# Antibody substitutions against fluoroacetyl-CoA thioesterase

The target is bacterial fluoroacetyl-CoA thioesterase: MHIPVGVSATKTWTVTRELTIARVDDRLPAVLATPMMIYLMEIAAAEAIQPYLPEGWISVGISVAVRHLAATPVGMTVTARAEVVAVDERSVTFSVEAYDEREKIGEGTHARAPIELARFLHRLAVKTPPETA

The starting antibody Fv, numbered sequentially along each chain: VH: QVQLVQSGAEVKKPGSSVKVSCKASGYTAIYDQASWVRQAPGQGLEYLGYIFLDDGYTNYNDKFKGRVTITADKSTSTAYMELSSLRSEDTAVYYCARLLMYEDGSSSMVWGQGTMVTVSS VL: DVVMTQSPLSLPVTLGQPASISCRSSQSLQVSGFVIFLYWFQQRPGQSPRRLIYKGSIRQSGVPDRFSGSGSGTDFTLKISRVEAEDVGVYYCMQNMQSPETFGQGTKLEIK

The predicted pose of the binder on its target:
Amino acid sequence: MHIPVGVSATKTWTVTRELTIARVDDRLPAVLATPMMIYLMEIAAAEAIQPYLPEGWISVGISVAVRHLAATPVGMTVTARAEVVAVDERSVTFSVEAYDEREKIGEGTHARAPIELARFLHRLAVKTPPETA
Amino acid sequence: QVQLVQSGAEVKKPGSSVKVSCKASGYTAIYDQASWVRQAPGQGLEYLGYIFLDDGYTNYNDKFKGRVTITADKSTSTAYMELSSLRSEDTAVYYCARLLMYEDGSSSMVWGQGTMVTVSS
Amino acid sequence: DVVMTQSPLSLPVTLGQPASISCRSSQSLQVSGFVIFLYWFQQRPGQSPRRLIYKGSIRQSGVPDRFSGSGSGTDFTLKISRVEAEDVGVYYCMQNMQSPETFGQGTKLEIK
């Protein structure tokens, strides 16, 4: 697999209420939830490398080390950018950032593993509850 | 460009085995997955399994449960499919298909000419 | 196993007219809204199959642009905008999301 260091992608959302922590409880602030910012970063990272993966392959997340630096209210846009900074035999490491319309709101690193999906699902299917024997 | 040549037609008796080869030539790919598909006379396509030539990982259709073995020789770019304990319903054309990825990131899928295997008593 | 169901199984078409083939899978073939594990193949009489469409909608190099693939989730369509005499053959959809890879039953396209 030949995934170039420096390849990147961006992904943009408009913050809706369901992307905010207020989705959990109406009394909480309607600001972009940290897991959703991370998810947007993961989407950008996955999209950046997907063209370089063989047919039948995807990538799955294996680590996230990210700081959420600022709040973003409903109605603003958030853009995540992911850039490949290292490629190992079994993993791809990204620099990730996120911005709203005013400022950087998050940054860190993310790693993903390329996997052959049918093989992954086959192995997953044999993982059964401990009490099936 | 890439040429994919399968071994010749075979006539077999029930209970025996057949081994079909599939050689790719023309240049080297950075990713090469060999798949085996069969087609009984007048019927549709049925998947048997695949092998990654790089590391030898195989995956089989459970329908053929222990009767199919797929191997490869990376140095000759050749994949093999062996089907054992043959029955009359195994009479089919056996196709090899190679999914290739090249250094520039492009990919192609190439099919062999097919190998007729006839199982008759 | 993922069951792939094609419709129709027999498709007589007048030369120059459009054709449409449906393929339904027993489970979603789409991951994350941008990765689709659905493929279309053509087998002309007496020939090996060849791939027409991969990843649901991307035309294989060398395939005429009158062929197009669309769909998402569990429902997919192959369209031929204007059928030509060389399009006679059997068309198969296939999935490679779950092992074993499985094909639809085939749709036989004929010129009437």

Every structure and binding outcome here is a computational prediction, and none has been measured.

## H:p.Tyr31Ala + L:p.Val31Ile

Heavy-chain H:Tyr31 rests on Pro54 and hydrogen-bonds to Trp57, while light-chain L:Val31 grazes Ile58 and Leu117 (target residues carry no prefix). What happens when they become alanine and isoleucine, respectively?

The variant greatly underperforms in silico, so the start remains the incumbent. No reliable binding pose emerges. Losing the tyrosine's ring and hydrogen bond is a plausible cause, but neither substitution is tested alone.

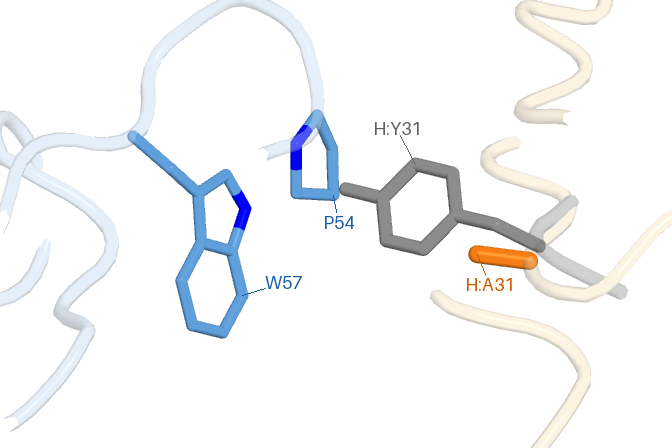
H:p.Tyr31Ala laid onto the starting pose near Pro54 and Trp57, with the old side chain gray, the new orange and target residues blue. Throughout, dashed lines are the polar contacts of just the one model drawn; the description keeps to bonds found in a majority of the models.

## L:p.Met97Leu

L:Met97, in CDR-L3, lies against Leu117. Can leucine, similarly hydrophobic, stand in?

It is predicted to destabilize the complex severely, and the antibody cannot be placed with confidence. Perhaps this spot suits a flexible, unbranched side chain.

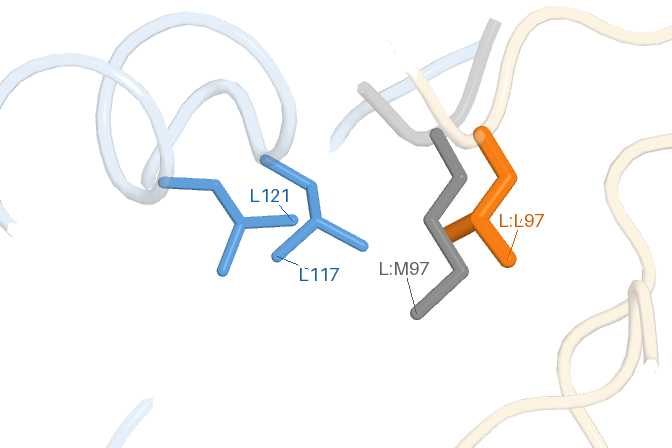
L:p.Met97Leu beside Leu117 and Leu121.

## L:p.Glu101Phe

L:Glu101, in the same loop, makes no lasting contact with the target. What does phenylalanine do here?

This variant outperforms the start by a wide margin in silico and becomes the incumbent. The ring settles against Ala118, probably giving that small helix residue a nonpolar cover that glutamate cannot.

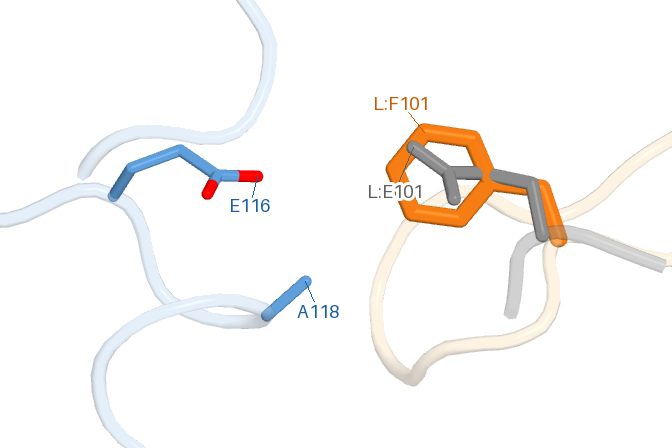
L:p.Glu101Phe near Glu116 and Ala118.

## L:p.Met97Val

How does valine fare where L:Met97 meets Leu117?

The substitution is expected to hurt. Valine only skims Leu117 and Leu121, although L:Val31 now leans on Leu117. The short, branched side chain may lack methionine's reach and flexibility.

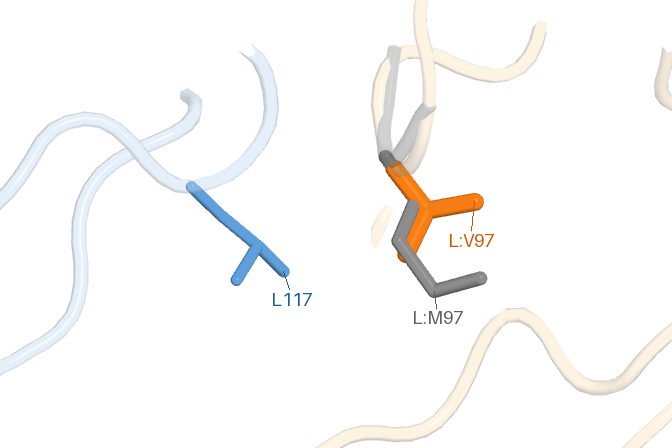
L:p.Met97Val next to Leu117.

## L:p.Phe101Asn

L:Phe101 covers Ala118. Would asparagine, also uncharged, serve as well?

The variant underperforms heavily in silico. Asparagine finds no stable partner, and a new hydrogen bond from L:Lys55 to the Leu53 backbone does not compensate. Phenylalanine's advantage thus seems to come from its nonpolar bulk, beyond simply removing a charge.

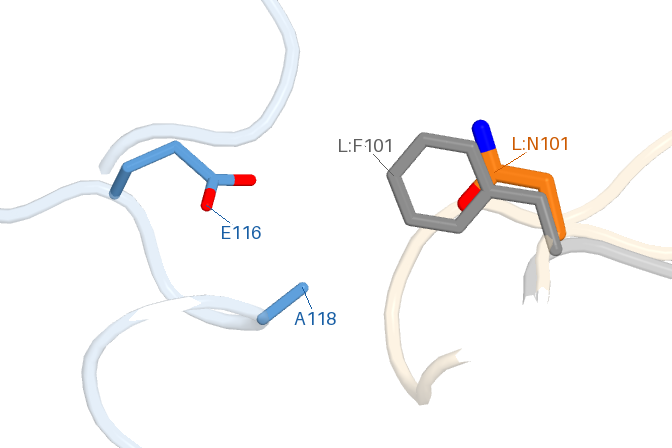
L:p.Phe101Asn with Glu116 and Ala118.

## H:p.Phe52Asn

H:Phe52, in CDR-H2, presses against Glu116. What follows when this ring becomes asparagine?

The substitution is predicted to stabilize the complex and joins the incumbent. Asparagine only brushes Trp57 and Arg119, but H:Gln33 gains a hydrogen bond to Glu116, H:Tyr50 closes against that glutamate, and L:Val31 meets Leu117. Removing the ring may let polar neighbors gather around the carboxylate.

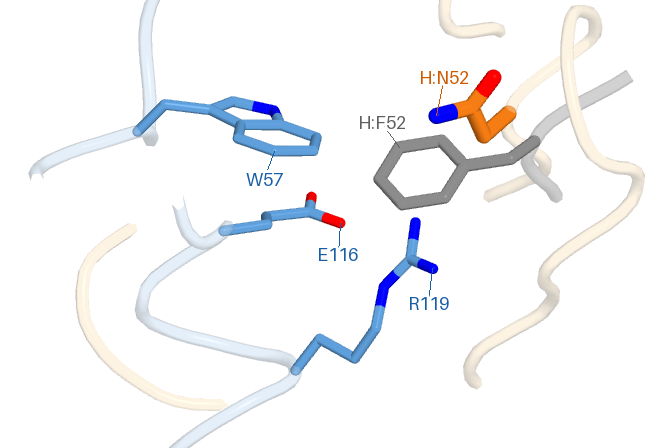
H:p.Phe52Asn among Trp57, Glu116 and Arg119.

## L:p.Asn96Asp + L:p.Ser99Leu

In CDR-L3, L:Asn96 grazes Gly56 and Ala118, and L:Ser99 just reaches Ala118. What do aspartate and leucine bring?

The predicted outcome is about the same, and the incumbent stays. Aspartate keeps the faint contacts, while leucine lies against Ala118 and His122. L:Met97 gains Leu121 as L:Val31 loses Leu117, so gains and losses may cancel.

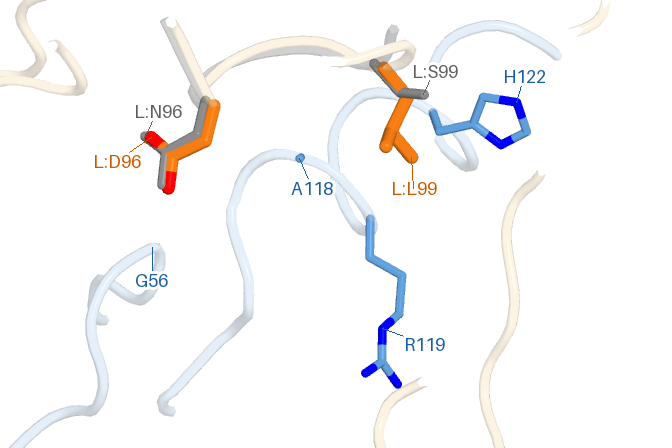
L:p.Asn96Asp + L:p.Ser99Leu near Gly56, Ala118, Arg119 and His122.

## H:p.Tyr31Phe + H:p.Tyr50Phe

H:Tyr31 contacts Pro54 and Trp57, hydrogen-bonding to the latter, while H:Tyr50 touches and hydrogen-bonds to Glu116. What if both lose their hydroxyls?

The variant roughly ties in silico and is not kept. Both hydrogen bonds go, but the rings keep their contacts, and H:Asn52 gains a bond to Glu116 that may offset the loss.

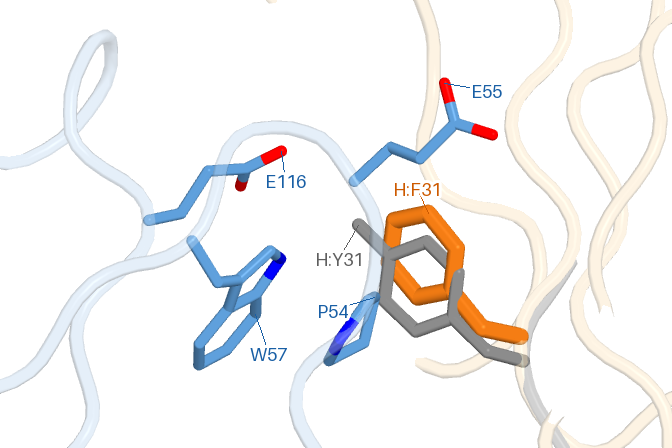
H:p.Tyr31Phe with Pro54, Glu55, Trp57 and Glu116.

## H:p.Leu99Lys

H:Leu99, in CDR-H3, sits against Glu55 in a target loop. How does a positively charged lysine compare?

Little change is expected, so leucine stays. Lysine touches Glu55 without forming a salt bridge. L:Tyr39 gains a hydrogen bond to that glutamate while H:Ser107 trades its own for simple contact, apparently an even exchange.

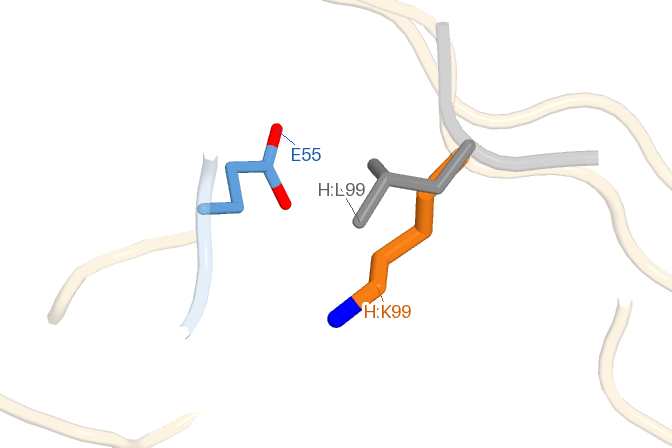
H:p.Leu99Lys beside Glu55.

## H:p.Tyr57Asp + H:p.Ser107Asn

H:Tyr57 lies along Arg119, and H:Ser107 hydrogen-bonds to Glu55. What comes of aspartate and asparagine in their places?

Together they are predicted to destabilize the complex. Aspartate contacts Arg119 and forms a salt bridge, but H:Asp55 loses its own bridge to that arginine. Asparagine touches Glu55 without the hydrogen bond, L:Gln98 gains Leu121, and L:Val31 loses Leu117. A relocated salt bridge probably cannot repay the losses.

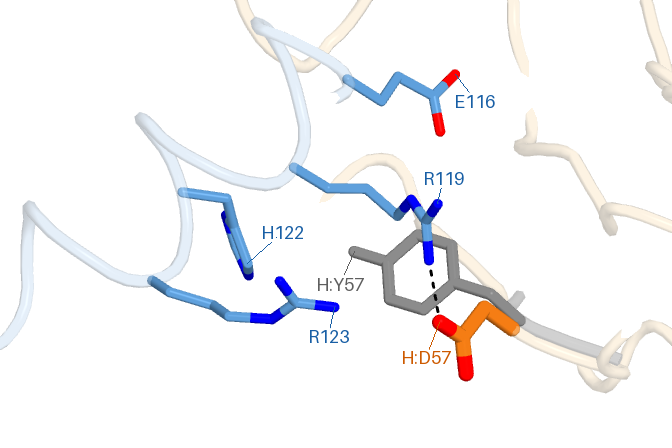
H:p.Tyr57Asp near Glu116, Arg119, His122 and Arg123.

## H:p.Leu99Arg

Where H:Leu99 meets Glu55, does the longer arginine make a difference?

It is about neutral in silico and is not adopted. Arginine does form a salt bridge with Glu55, and H:Asn52 bonds to Glu116. However, Glu55 loses its hydrogen bond from H:Ser107 and its contact with L:Tyr54, so the new partner seems merely to displace others.

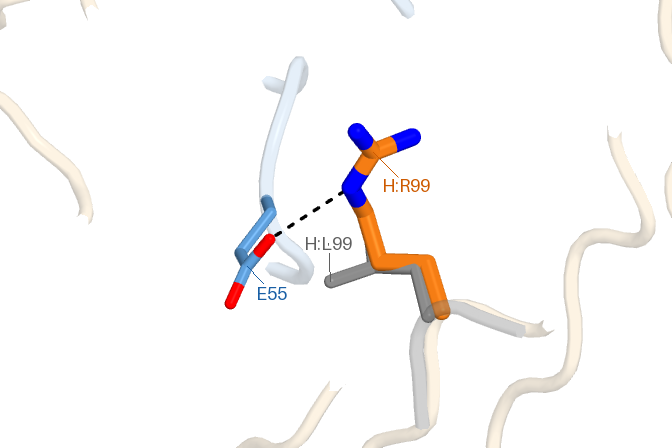
H:p.Leu99Arg next to Glu55.

## H:p.Gln33Ser

H:Gln33, in CDR-H1, hydrogen-bonds to Glu116. What if it shrinks to serine?

Predicted binding hardly moves, and glutamine stays. Serine makes no consistent target contact, which suggests that this bond is dispensable, perhaps because H:Tyr50 still engages Glu116.

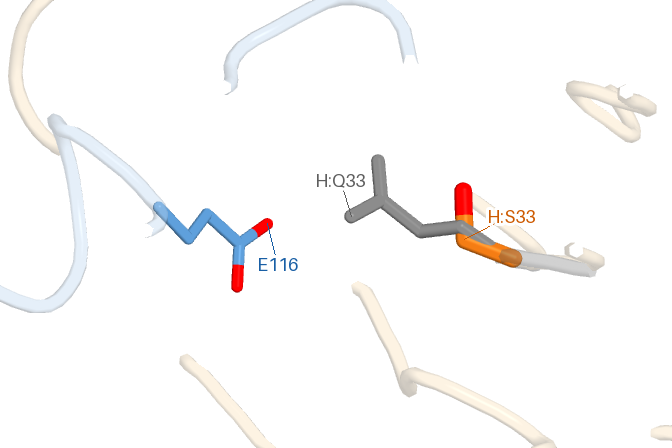
H:p.Gln33Ser near Glu116.

## H:p.Tyr50Phe + H:p.Tyr57Phe

In CDR-H2, H:Tyr50 touches and hydrogen-bonds to Glu116, while H:Tyr57 flanks Arg119. Can phenylalanine replace both?

The variant underperforms in silico. H:Phe50 contacts Glu116 and Ala118 without the bond, and H:Phe57 stays against Arg119. H:Tyr31 gains a bond to Glu116, and L:Val31 leaves Leu117. Since H:p.Tyr50Phe is tolerated in another pairing, the H:Tyr57 hydroxyl may matter, though the contacts do not show why.

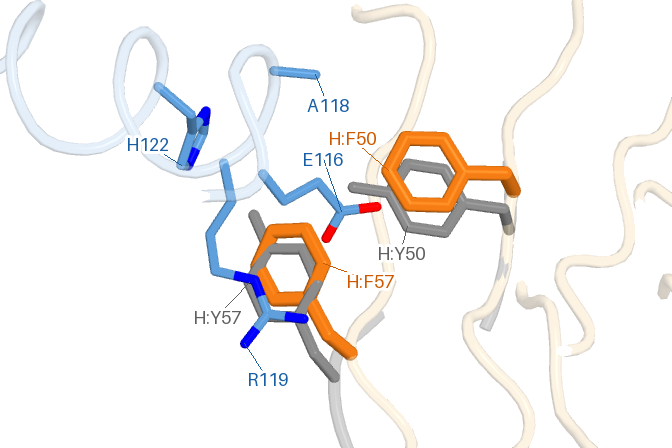
H:p.Tyr50Phe + H:p.Tyr57Phe with Glu116, Ala118, Arg119 and His122.

## H:p.Leu99Asn + L:p.Met97Leu

In the incumbent, H:Leu99 rests on Glu55, and L:Met97 lightly brushes Leu117, Ala118 and Leu121. How do asparagine and leucine fare?

The pair is expected to hurt. Asparagine scarcely reaches Glu55, while leucine sits against Leu117. L:Val31 loses Leu117, and H:Asn52 bonds to Glu116. The result fits a preference for methionine, but either substitution could contribute.

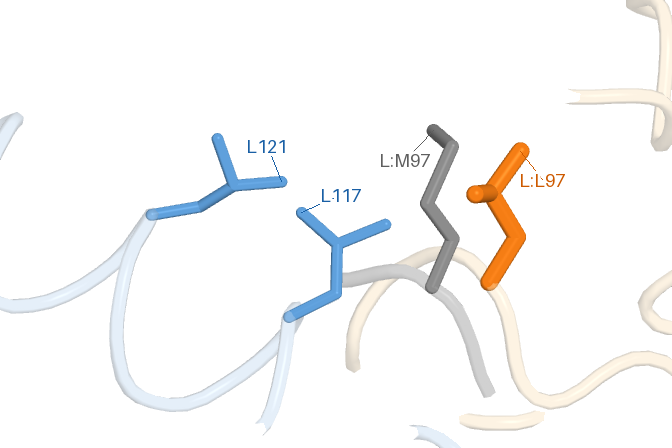
L:p.Met97Leu with Leu117 and Leu121.

## L:p.Ser32Tyr + L:p.Tyr54Lys

L:Ser32, in CDR-L1, has no regular target partner, and framework residue L:Tyr54 leans on Glu55. What happens with tyrosine at the first position and lysine at the second?

The variant outperforms the incumbent in silico and replaces it. L:Tyr32 nestles against Ala46 and Ile58 and hydrogen-bonds to Arg112 and the Ser59 backbone, whereas lysine only grazes Glu55. H:Asn52 bonds to Glu116, and L:Val31 loses Leu117. The new tyrosine suits this mixed polar and nonpolar patch, though its contribution cannot be separated from the lysine's.

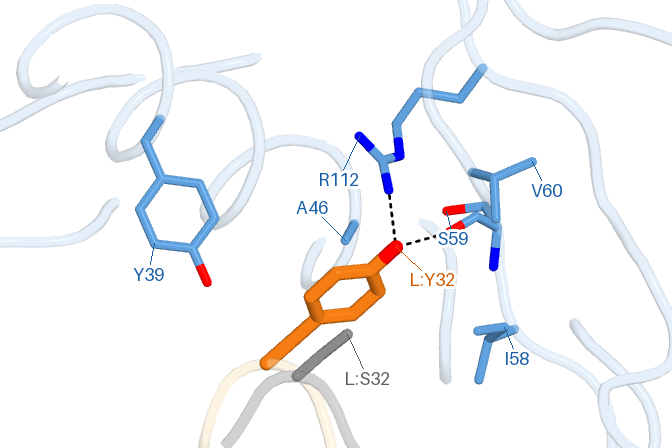
L:p.Ser32Tyr among target residues Tyr39, Ala46, Ile58, Ser59, Val60 and Arg112.

## L:p.Phe37Leu + L:p.Lys54Glu

L:Phe37 covers Gly56 and Leu117, and L:Lys54 just reaches Glu55. What do leucine and glutamate change?

They are predicted to destabilize the complex. Leucine only skims the ring's former partners, glutamate brings negative charge close to Glu55, and H:Asn52 and H:Ser107 lose their hydrogen bonds to the target. Looser packing and repulsion are both plausible causes.

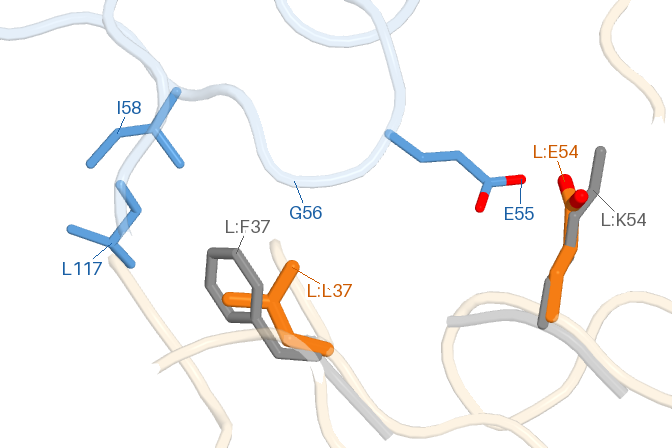
L:p.Phe37Leu + L:p.Lys54Glu near Glu55, Gly56, Ile58 and Leu117.

## L:p.Val35Lys + L:p.Met97Leu

L:Val35 sits against Gln50 and Ile58, and L:Met97 against Leu117. How do lysine and leucine compare?

This pair is expected to hurt badly, so the incumbent stays. Lysine keeps Gln50 but loses Ile58, while leucine still meets Leu117. A charge beside nonpolar Ile58 may be costly, but L:p.Met97Leu alone is already strongly unfavorable in the starting design.

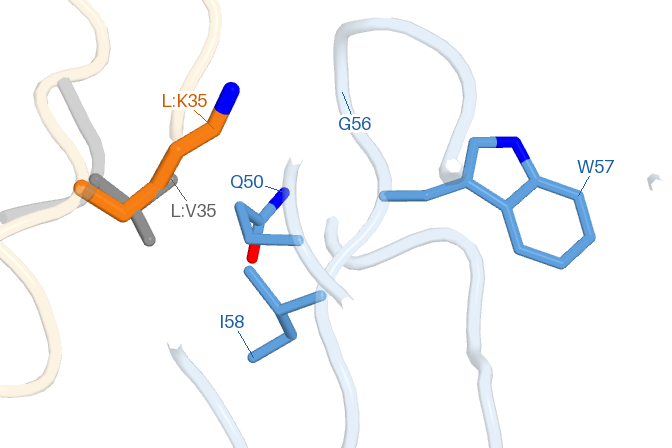
L:p.Val35Lys beside Gln50, Gly56, Trp57 and Ile58.

## H:p.Phe52Asn + L:p.Ser32Tyr + L:p.Tyr54Lys + L:p.Glu101Phe

The best design carries these substitutions and far outperforms the start in silico, with a confidently predicted interface: VH: QVQLVQSGAEVKKPGSSVKVSCKASGYTAIYDQASWVRQAPGQGLEYLGYINLDDGYTNYNDKFKGRVTITADKSTSTAYMELSSLRSEDTAVYYCARLLMYEDGSSSMVWGQGTMVTVSS VL: DVVMTQSPLSLPVTLGQPASISCRSSQSLQVYGFVIFLYWFQQRPGQSPRRLIKKGSIRQSGVPDRFSGSGSGTDFTLKISRVEAEDVGVYYCMQNMQSPFTFGQGTKLEIK

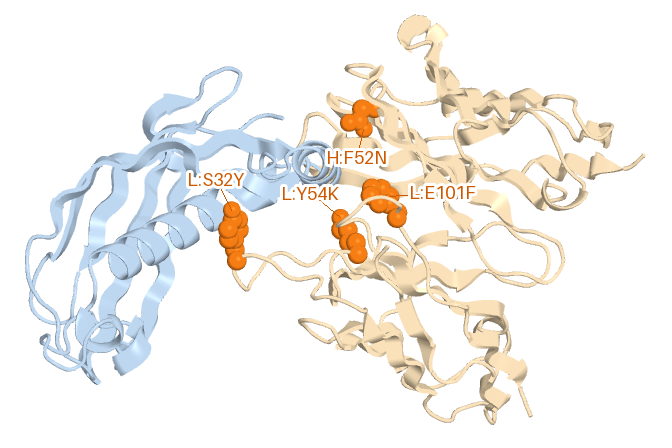
The final complex, with the target pale blue, the binder pale orange and side chains that differ from the start as orange spheres.

What, then, does this target ask of a binder? Along the helix bearing Leu117, Ala118 and Leu121, the predictions favor nonpolar cover, most clearly a ring at L:Phe101 and a flexible chain at L:Met97, with L:Phe37 and L:Gln98 alongside. Around Ala46, Gln50 and Ile58, the favored design places aromatic or aliphatic side chains at L:Tyr32, L:Phe34 and L:Val35, and it keeps a ring at H:Tyr31 against Pro54 and Trp57. Evidence for these latter patches comes from modelled contacts and paired substitutions.

For the target's charges, the predictions favor mostly polar company: a small H:Asn52 with H:Tyr50 at Glu116, H:Asp55 and H:Tyr57 at Arg119, and L:Arg51 and H:Ser107 at Glu55. Putting a positive charge in place of H:Leu99 brings no predicted gain.

They argue against branched replacements for L:Met97 and polar ones for L:Phe101 and, less certainly, against shrinking H:Tyr31 or L:Phe37, charging L:Val35, or placing an acid beside Glu55.